Nanobody design against an Alicyclobacillus sigma factor

The surface this nanobody covers is mostly helical, with hydrophobic side chains lying among charged ones. It belongs to an RNA polymerase sigma factor from Alicyclobacillus, possibly a single domain of it. Every structure and binding outcome here is a computed prediction, not a measurement.

Target sequence: MDISMDAATATEHLFEQYKHEVYRYARYALGSSSEAEDVVQEVFIKVLRNWERFRGDSSPKTWLWTIVRSCIADRGRKRKRQRVEVEMNDNLDGYGSYHDTGTLEMEDSLRRLPQAHREVIVLRILQDWSVADTAQILDWSESKVKTTLHRAVTTLRKQMEDEEGRGSVHGLREH

Starting nanobody: QVQLQESGGGLVQPGGSLRLSCAASGTDSPIEWMGWYRQAPGKERELVASISDVGFTLYAESVEGRFTISRDNVKNTLYLQMNSLKPEDTAMYYCRDVMTDSWGQGTQVTVSS

A model of the two together, with the target as the first chain:
Amino acid sequence: MDISMDAATATEHLFEQYKHEVYRYARYALGSSSEAEDVVQEVFIKVLRNWERFRGDSSPKTWLWTIVRSCIADRGRKRKRQRVEVEMNDNLDGYGSYHDTGTLEMEDSLRRLPQAHREVIVLRILQDWSVADTAQILDWSESKVKTTLHRAVTTLRKQMEDEEGRGSVHGLREH
Amino acid sequence: QVQLQESGGGLVQPGGSLRLSCAASGTDSPIEWMGWYRQAPGKERELVASISDVGFTLYAESVEGRFTISRDNVKNTLYLQMNSLKPEDTAMYYCRDVMTDSWGQGTQVTVSS
């Protein structure tokens, strides 16, 4: 991506390329389709407004993810100040029924993780970011990315083994 | 460090099958998350499938139902069974230890008549 593009062109390019990844990242964190869609809109409004200030210290994709994380953090703070009850089953708001419980179990498992563990798994495993880029997005050292990913995978593994003990089917897809 | 070696690539007709293998060496540590990735000419590398040490799997939508990832913990080997191959599956296939960001050298899969 050419950082010399004007803001409108750069925003359109980033939107077309990353809108689905941004949506999924927000959904893993918030558990609500409507909030994730709102985050997508807020993110790309901020991209449009701030593109001219982007100095190219990182890739446009890495910079985009700092904005994504900021938008999600703002919503987390607002939810905490207004209400402590969790709307984890927001999918009952008319979004239809789910037929693939494996996908819902994956999202639920990720949401139950500590934030740092969820973020590093999503970036490193689900979205295939490098250690270096993940470190830049999270503002961590590369050593911390590697160590935290190991701990996050261990936590996820223990969580899924507990669910297997109850007879649950974990993340299985058709072969 | 961890060394990954892919094998099993080749030329196959559409509808055919191949089984890729990735042997891991240079470590006694458990490899907690491994995956297969592919890169076609002129395209970015993409995830094909990944698997954790307890069997949690992820598949790209384009290969779901046709490809099966598995692992053999005794041999420390990762497998990809590829069935119903299409010309679109033509790519260099790479094995990766996701935890350490270590990559193999790749094995070529070519699907053509």

Numbering runs sequentially along each chain, without an antibody scheme. Swaps are always in the binder, and the residues it touches are the target's. Each variant is made from, and compared with, the best design so far, called the baseline.

1. Problem: In CDR3, Asp101 rests against the target's Val131. Is D101T a predicted improvement over the baseline? Solution: No, it is a step backward. Thr101 only grazes Arg124, and the binder shifts. Losing the Val131 contact may contribute.

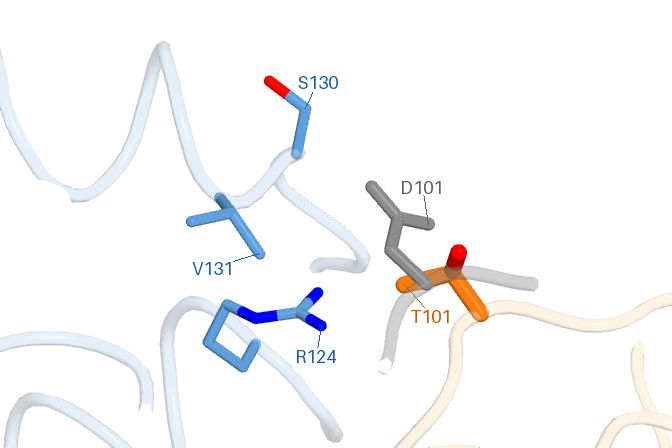
D101T near the target's Arg124, Ser130 and Val131, with the old side chain gray, the new one orange and target residues blue. The close-ups each come from a single predicted structure, whose polar contacts are dashed; only those that persist from model to model count as bonds in the text.

2. Problem: Val54 in CDR2 lies against Arg157, while Val98 in CDR3 touches Ile125 and hydrogen-bonds through its backbone to Arg124. Is the binder predicted to be worse after V54D/V98Q? Solution: Yes, it is worse, and no reliable pose emerges. Making two hydrophobic contacts polar may be costly, but the swaps cannot be judged separately.

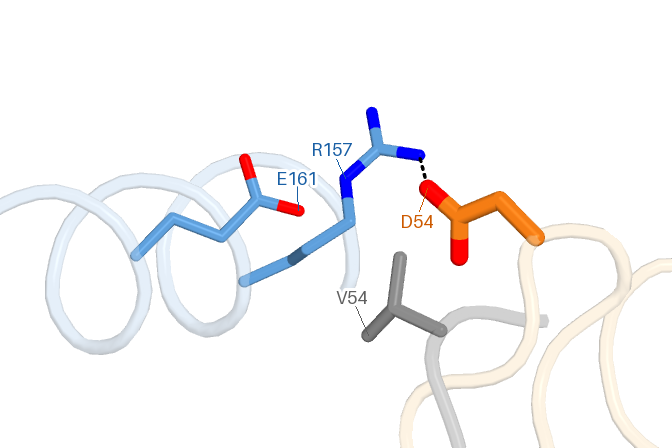
V54D beside the target's Arg157 and Glu161.

3. Problem: Arg96 in CDR3 forms a salt bridge with Asp128 but sits near the like-charged Arg124. Is R96W a good or bad idea for predicted binding? Solution: Bad idea; modelled binding drops. Trp96 lies against both residues and the binder moves, gaining framework contacts with Tyr18, Lys61 and Leu126. The large ring may fit this charged spot poorly.

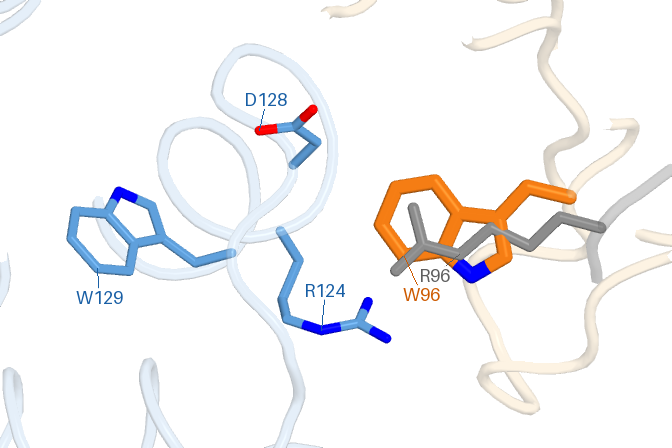
R96W with the target's Arg124, Asp128 and Trp129.

4. Problem: What is the predicted verdict on D101H, which puts an imidazole ring where Asp101 meets Val131? Solution: Unfavorable, with much weaker modelled binding. The pose is too uncertain for contacts to explain the loss.

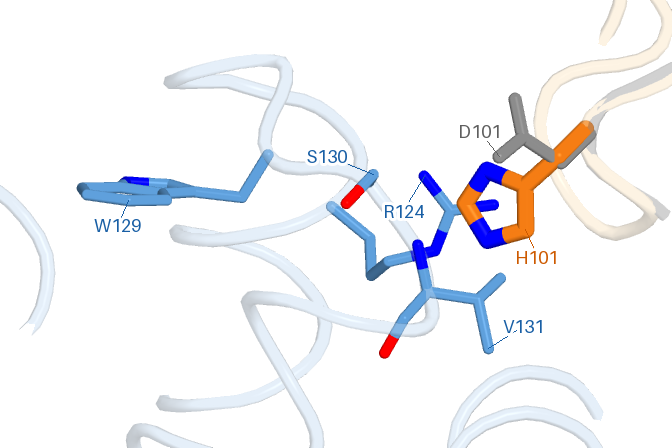
D101H laid onto the earlier pose, near the target's Arg124, Trp129 and Val131.

5. Problem: D101L offers Val131 a hydrophobic neighbor in place of Asp101. Is it a predicted improvement? Solution: No, it is a large step backward, again without a trustworthy pose. All three replacements remove a negative charge, so that charge may matter, although Asp101 shows no salt bridge.

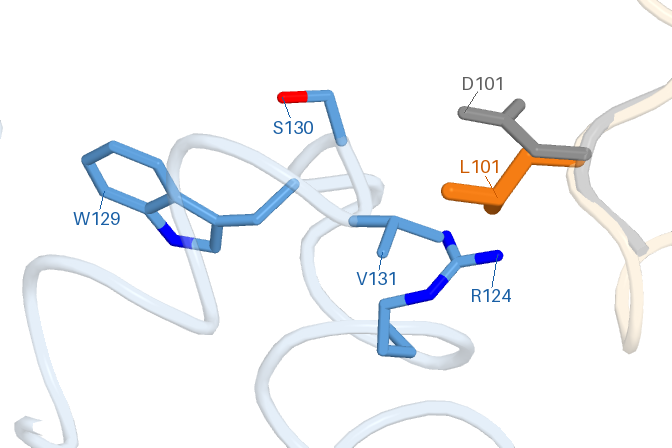
D101L laid onto the earlier pose, near the target's Arg124, Trp129 and Val131.

6. Problem: Leu58 in CDR2 touches Leu126, and Arg96 sits by Asp128 and Arg124. Is the binder predicted to be worse after L58I/R96P? Solution: No, it is better, and becomes the baseline. Ile58 reaches both Met106 and Leu126, while Pro96 has no lasting contact. In the shifted pose, the binder's Tyr37 hydrogen-bonds to the Ile125 backbone and its Glu64 to Thr103. Broader packing and relief of repulsion could both help.

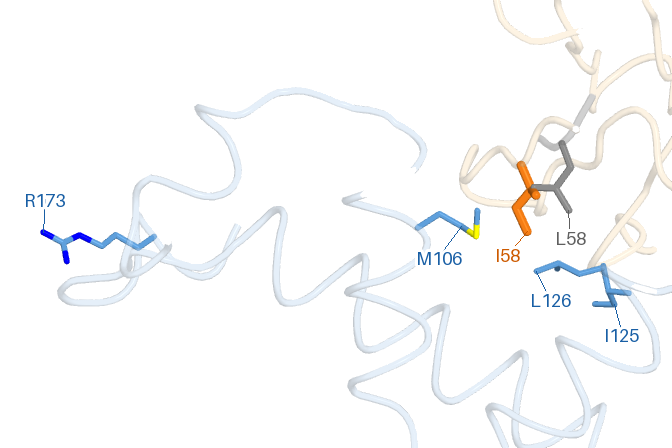
L58I among the target's Met106, Ile125 and Leu126.

7. Problem: Ser50 in CDR2 only brushes Ile125. Is S50T a good or bad idea? Solution: Good idea; predicted affinity rises, and the swap is kept. Thr50 settles against Ile125, its extra methyl group probably filling a small gap.

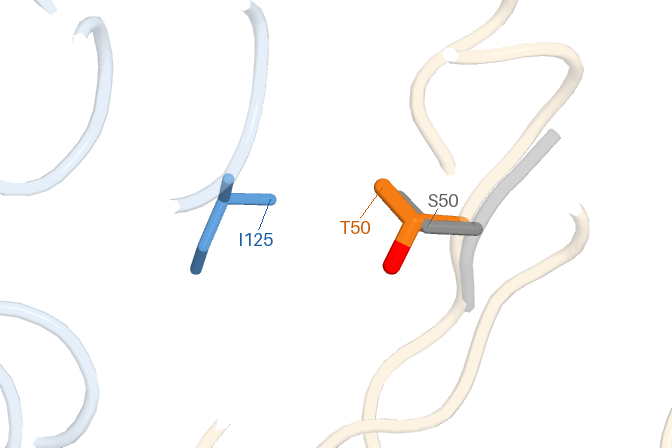
S50T next to the target's Ile125.

8. Problem: Trp33 in CDR1 covers Ile125, Val153 and Leu156, and Val54 now touches Arg157 and Glu161. What is the verdict on W33F/V54R? Solution: Unfavorable, with far weaker predicted binding. Phe33 trades Ile125 for Met106, and Arg54 leaves Arg157 but forms a salt bridge with Glu164. The binder's Phe56 also loses Leu156. The new ion pair apparently cannot repay the disturbed packing, though either swap could be responsible.

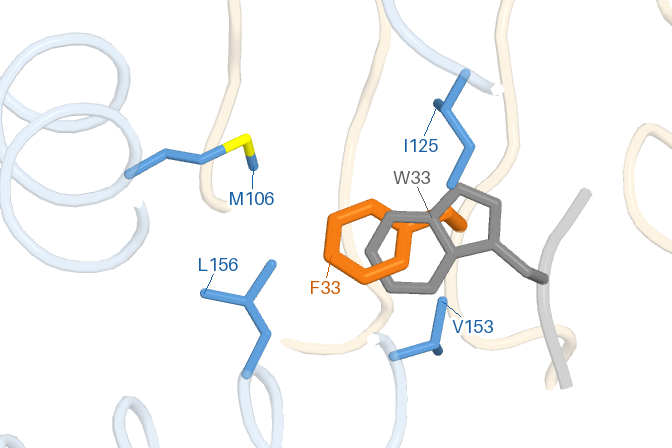
W33F among the target's Met106, Ile125, Val153 and Leu156.

9. Problem: In CDR2, Asp53 now makes only glancing contact with Arg157, and Phe56 lies on Leu156 and Met160. Is D53S/F56E a predicted improvement? Solution: No, it is a major step backward, with no dependable pose. A charge on that hydrophobic patch is the likelier cause, but neither swap is tested alone.

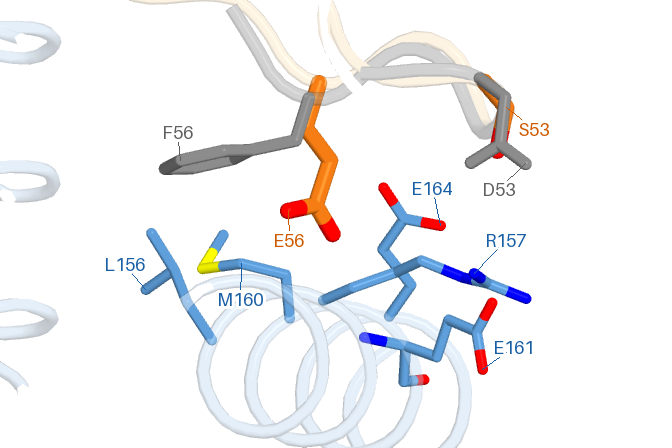
D53S/F56E laid onto the earlier pose, near the target's Leu156, Arg157 and Met160.

10. Problem: Glu32 in CDR1 forms a salt bridge with Arg157, and Ile58 touches Met106 and Leu126. Is the binder predicted to be worse after E32M/I58L? Solution: Yes, it is worse. Met32 lies against Val153 and Arg157, and Leu58 keeps both partners. The missing salt bridge is a plausible cause, though the binder's Phe56 also loses Leu156.

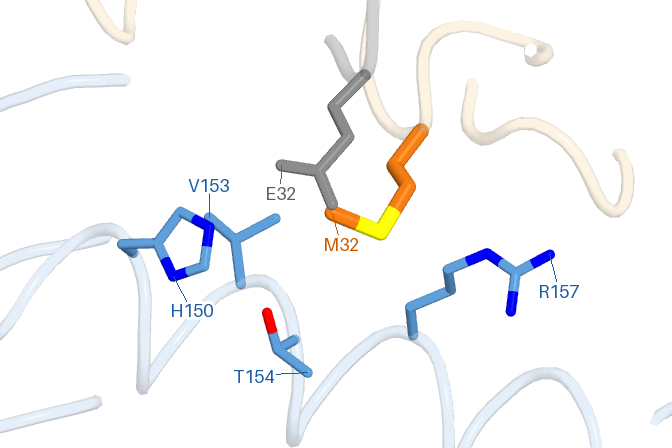
E32M near the target's His150, Val153 and Arg157.

11. Problem: Met99 in CDR3 nestles against Leu149, His150 and Val153, while Ile58 meets Met106 and Leu126. Is I58L/M99Q a good or bad idea? Solution: Bad idea; predicted binding drops sharply. The binder shifts, Leu58 adds Thr103, and Gln99 retains only Leu149. A polar amide probably suits this largely hydrophobic site poorly, although the paired swap clouds the attribution.

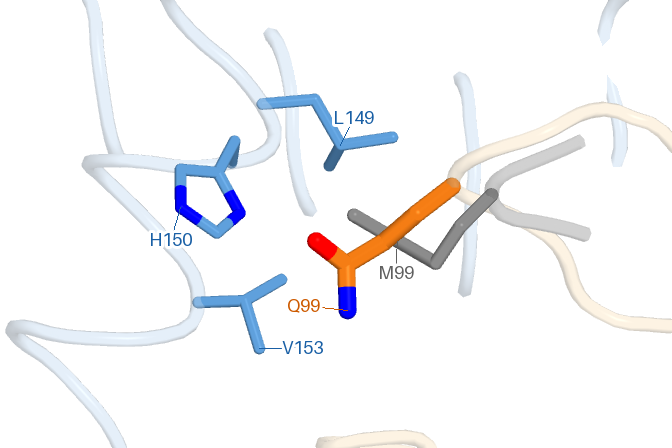
M99Q beside the target's Leu149, His150 and Val153.

12. Problem: What is the verdict on D53Y, where Asp53 grazes Arg157? Solution: Unfavorable, with much weaker predicted binding. Tyr53 packs against Arg157, but the binder's Val54 loses that residue and its Phe56 loses Leu156. The ring may crowd its neighbors, and it removes a charge complementary to the arginine.

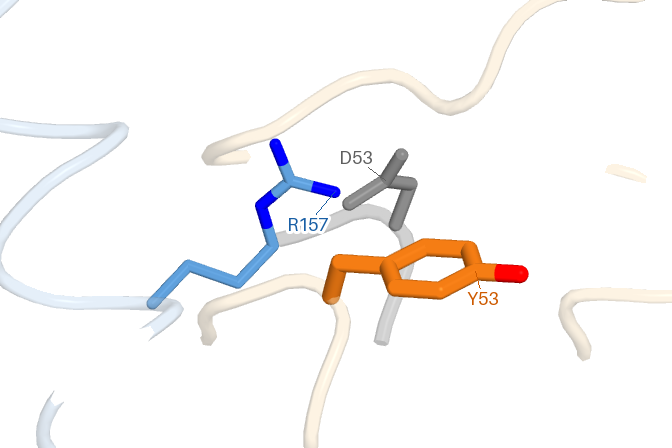
D53Y beside the target's Arg157.

13. Problem: Pro96 has no stable partner on the target. Is P96R a predicted improvement? Solution: No, it is a step backward. The pose moves, and Arg96 returns to the vicinity of Arg124 without its earlier salt bridge to Asp128. Repulsion may contribute, but tryptophan also fared poorly here, so proline's compactness or rigidity may matter too.

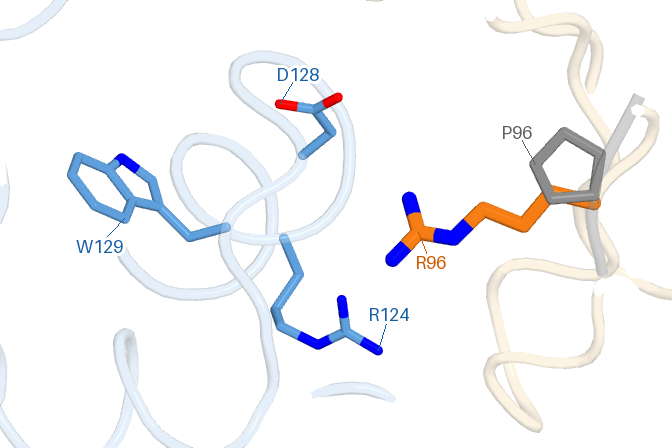
P96R with the target's Arg124, Asp128 and Trp129.

14. Problem: Met99 touches Leu149, His150 and Val153. Is the binder predicted to be worse after M99R alone? Solution: Yes, far worse. Arg99 gives up all three and merely skims Arg124 and Lys146. A positive charge seems ill suited to a hydrophobic site with basic neighbors.

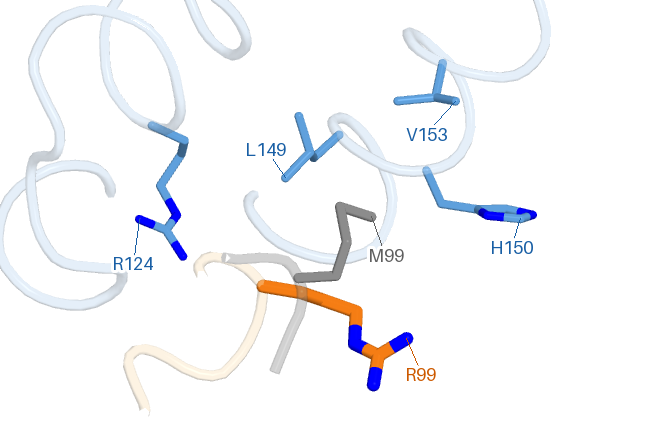
M99R near the target's Arg124, Leu149, His150 and Val153.

15. Problem: Ile58 rests on Met106 and Leu126. Is I58N a good or bad idea? Solution: Bad idea; modelled binding falls steeply. Asn58 still touches Leu126 and hydrogen-bonds to its backbone and to Arg24, but loses Met106. As the binder moves, its Tyr37 and Glu44 lose hydrogen bonds to Ile125 and Tyr18. The new polar contacts seem to come at the expense of the wider fit.

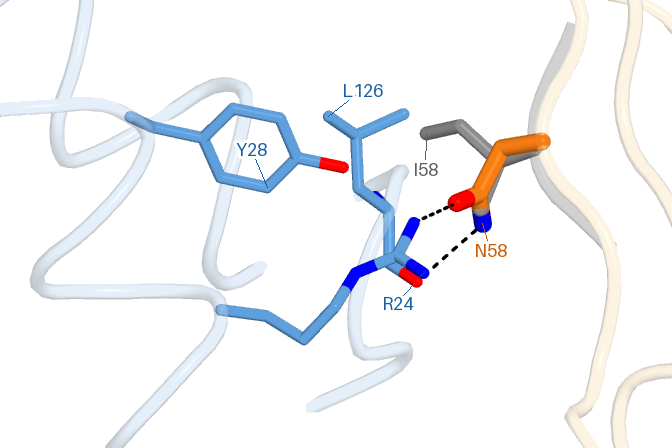
I58N with the target's Arg24, Tyr28 and Leu126, the old binder laid onto the new pose.

16. Problem: Val54 touches Arg157 and Glu161. What is the verdict on V54F? Solution: Favorable, with much stronger predicted binding, so this becomes the baseline. Phe54 spreads across Val153, Leu156, Arg157 and Met160, and the binder's Phe56 gains Leu110. The ring probably buries hydrophobic surface beyond valine's reach, outweighing the lost hydrogen bond between the binder's Val98 and Arg124.

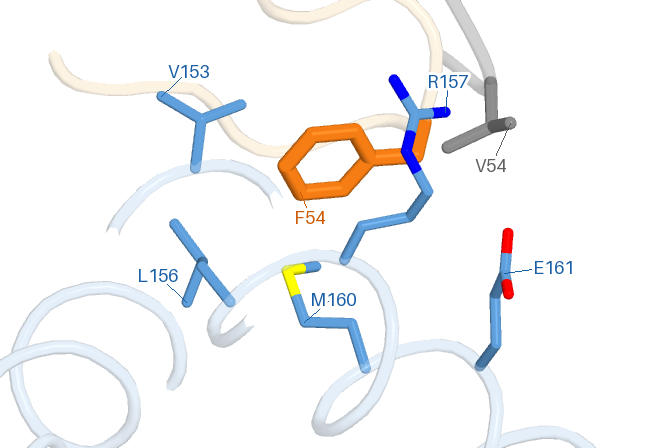
V54F against the target's Val153, Leu156, Arg157 and Met160.

17. Problem: Met99 still sits against Leu149, His150 and Val153. Is M99F a predicted improvement? Solution: No, it is on par, and methionine stays. Phe99 keeps the same partners, and the binder's Val98 regains its hydrogen bond to Arg124. Either hydrophobic side chain appears able to cover this site.

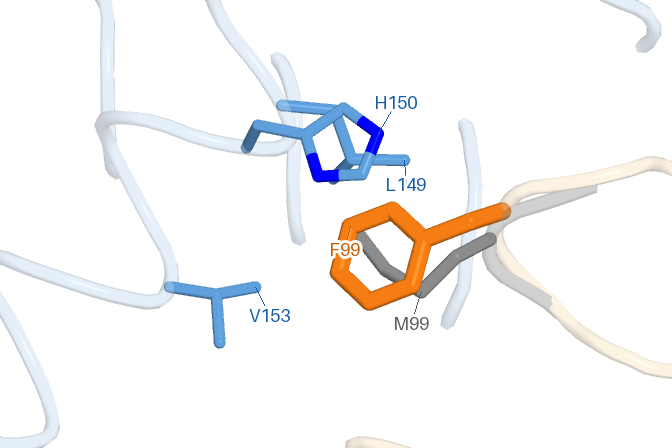
M99F against the target's Leu149, His150 and Val153.

18. Problem: Phe54 spans Val153, Leu156, Arg157 and Met160, and Met99 covers Leu149, His150 and Val153. Is the binder predicted to be worse after F54R/M99I? Solution: Yes, much worse. Arg54 only brushes Arg157 and Glu161, and Ile99 misses His150. The pose shifts, taking the binder's Trp33 and Thr50 off Ile125. Losing the aromatic ring is probably a major cost, though isoleucine may share the blame.

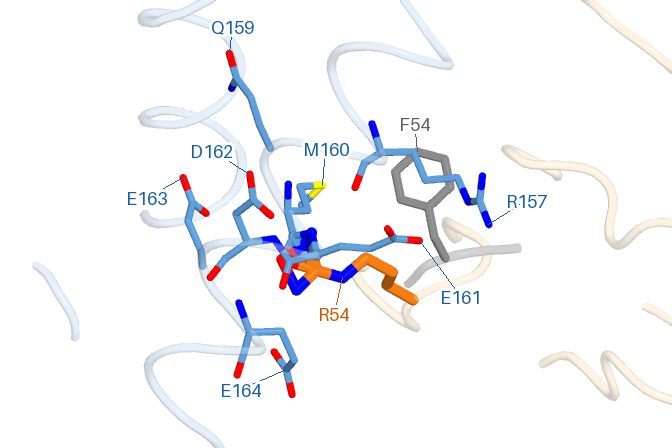
F54R near the target's Arg157, Met160 and Glu161.

The best design is variant 16, which carries S50T/V54F/L58I/R96P. It has a confidently modelled interface and is predicted to bind far better than the start.

Final nanobody: QVQLQESGGGLVQPGGSLRLSCAASGTDSPIEWMGWYRQAPGKERELVATISDFGFTIYAESVEGRFTISRDNVKNTLYLQMNSLKPEDTAMYYCPDVMTDSWGQGTQVTVSS

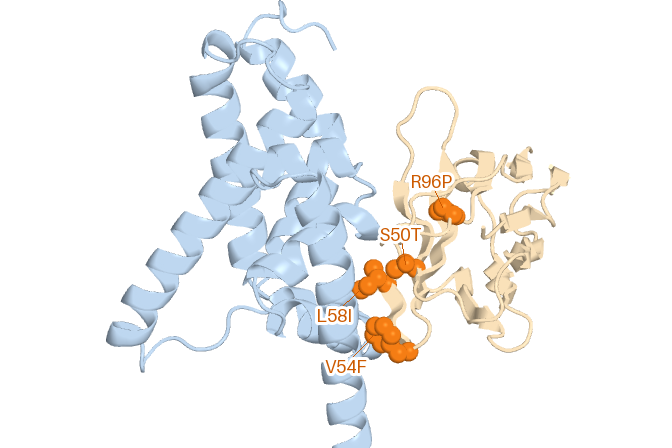
The final complex, with the target pale blue, the binder pale orange and the side chains that differ from the start as orange spheres.

The predictions favor broad hydrophobic coverage of this target. The binder's Trp33, Phe54 and Phe56 together cover the target's Val153, Leu156 and Met160, with Phe56 extending to Met106 and Leu110. Thr50 suits the target's Ile125, and Ile58 suits its Leu126. Binder position 99 does equally well with methionine or phenylalanine against Leu149, His150 and Val153.

Around that core, the models favor keeping the binder's Glu32 and Asp53 paired with the target's Arg157, along with proline at 96 and aspartate at 101. The framework also takes part: its Tyr37 hydrogen-bonds to the target's Ile125 backbone, and its Glu44 and Arg45 pair with Lys61 and Asp128.

The predictions disfavor bulky rings at binder positions 53 and 96, arginine at 96 or 99, and asparagine at 58. Charges at 54 and 56 also look unpromising, though that evidence comes only from paired swaps. A new hydrogen bond or salt bridge is not expected to help when it disrupts the surrounding packing.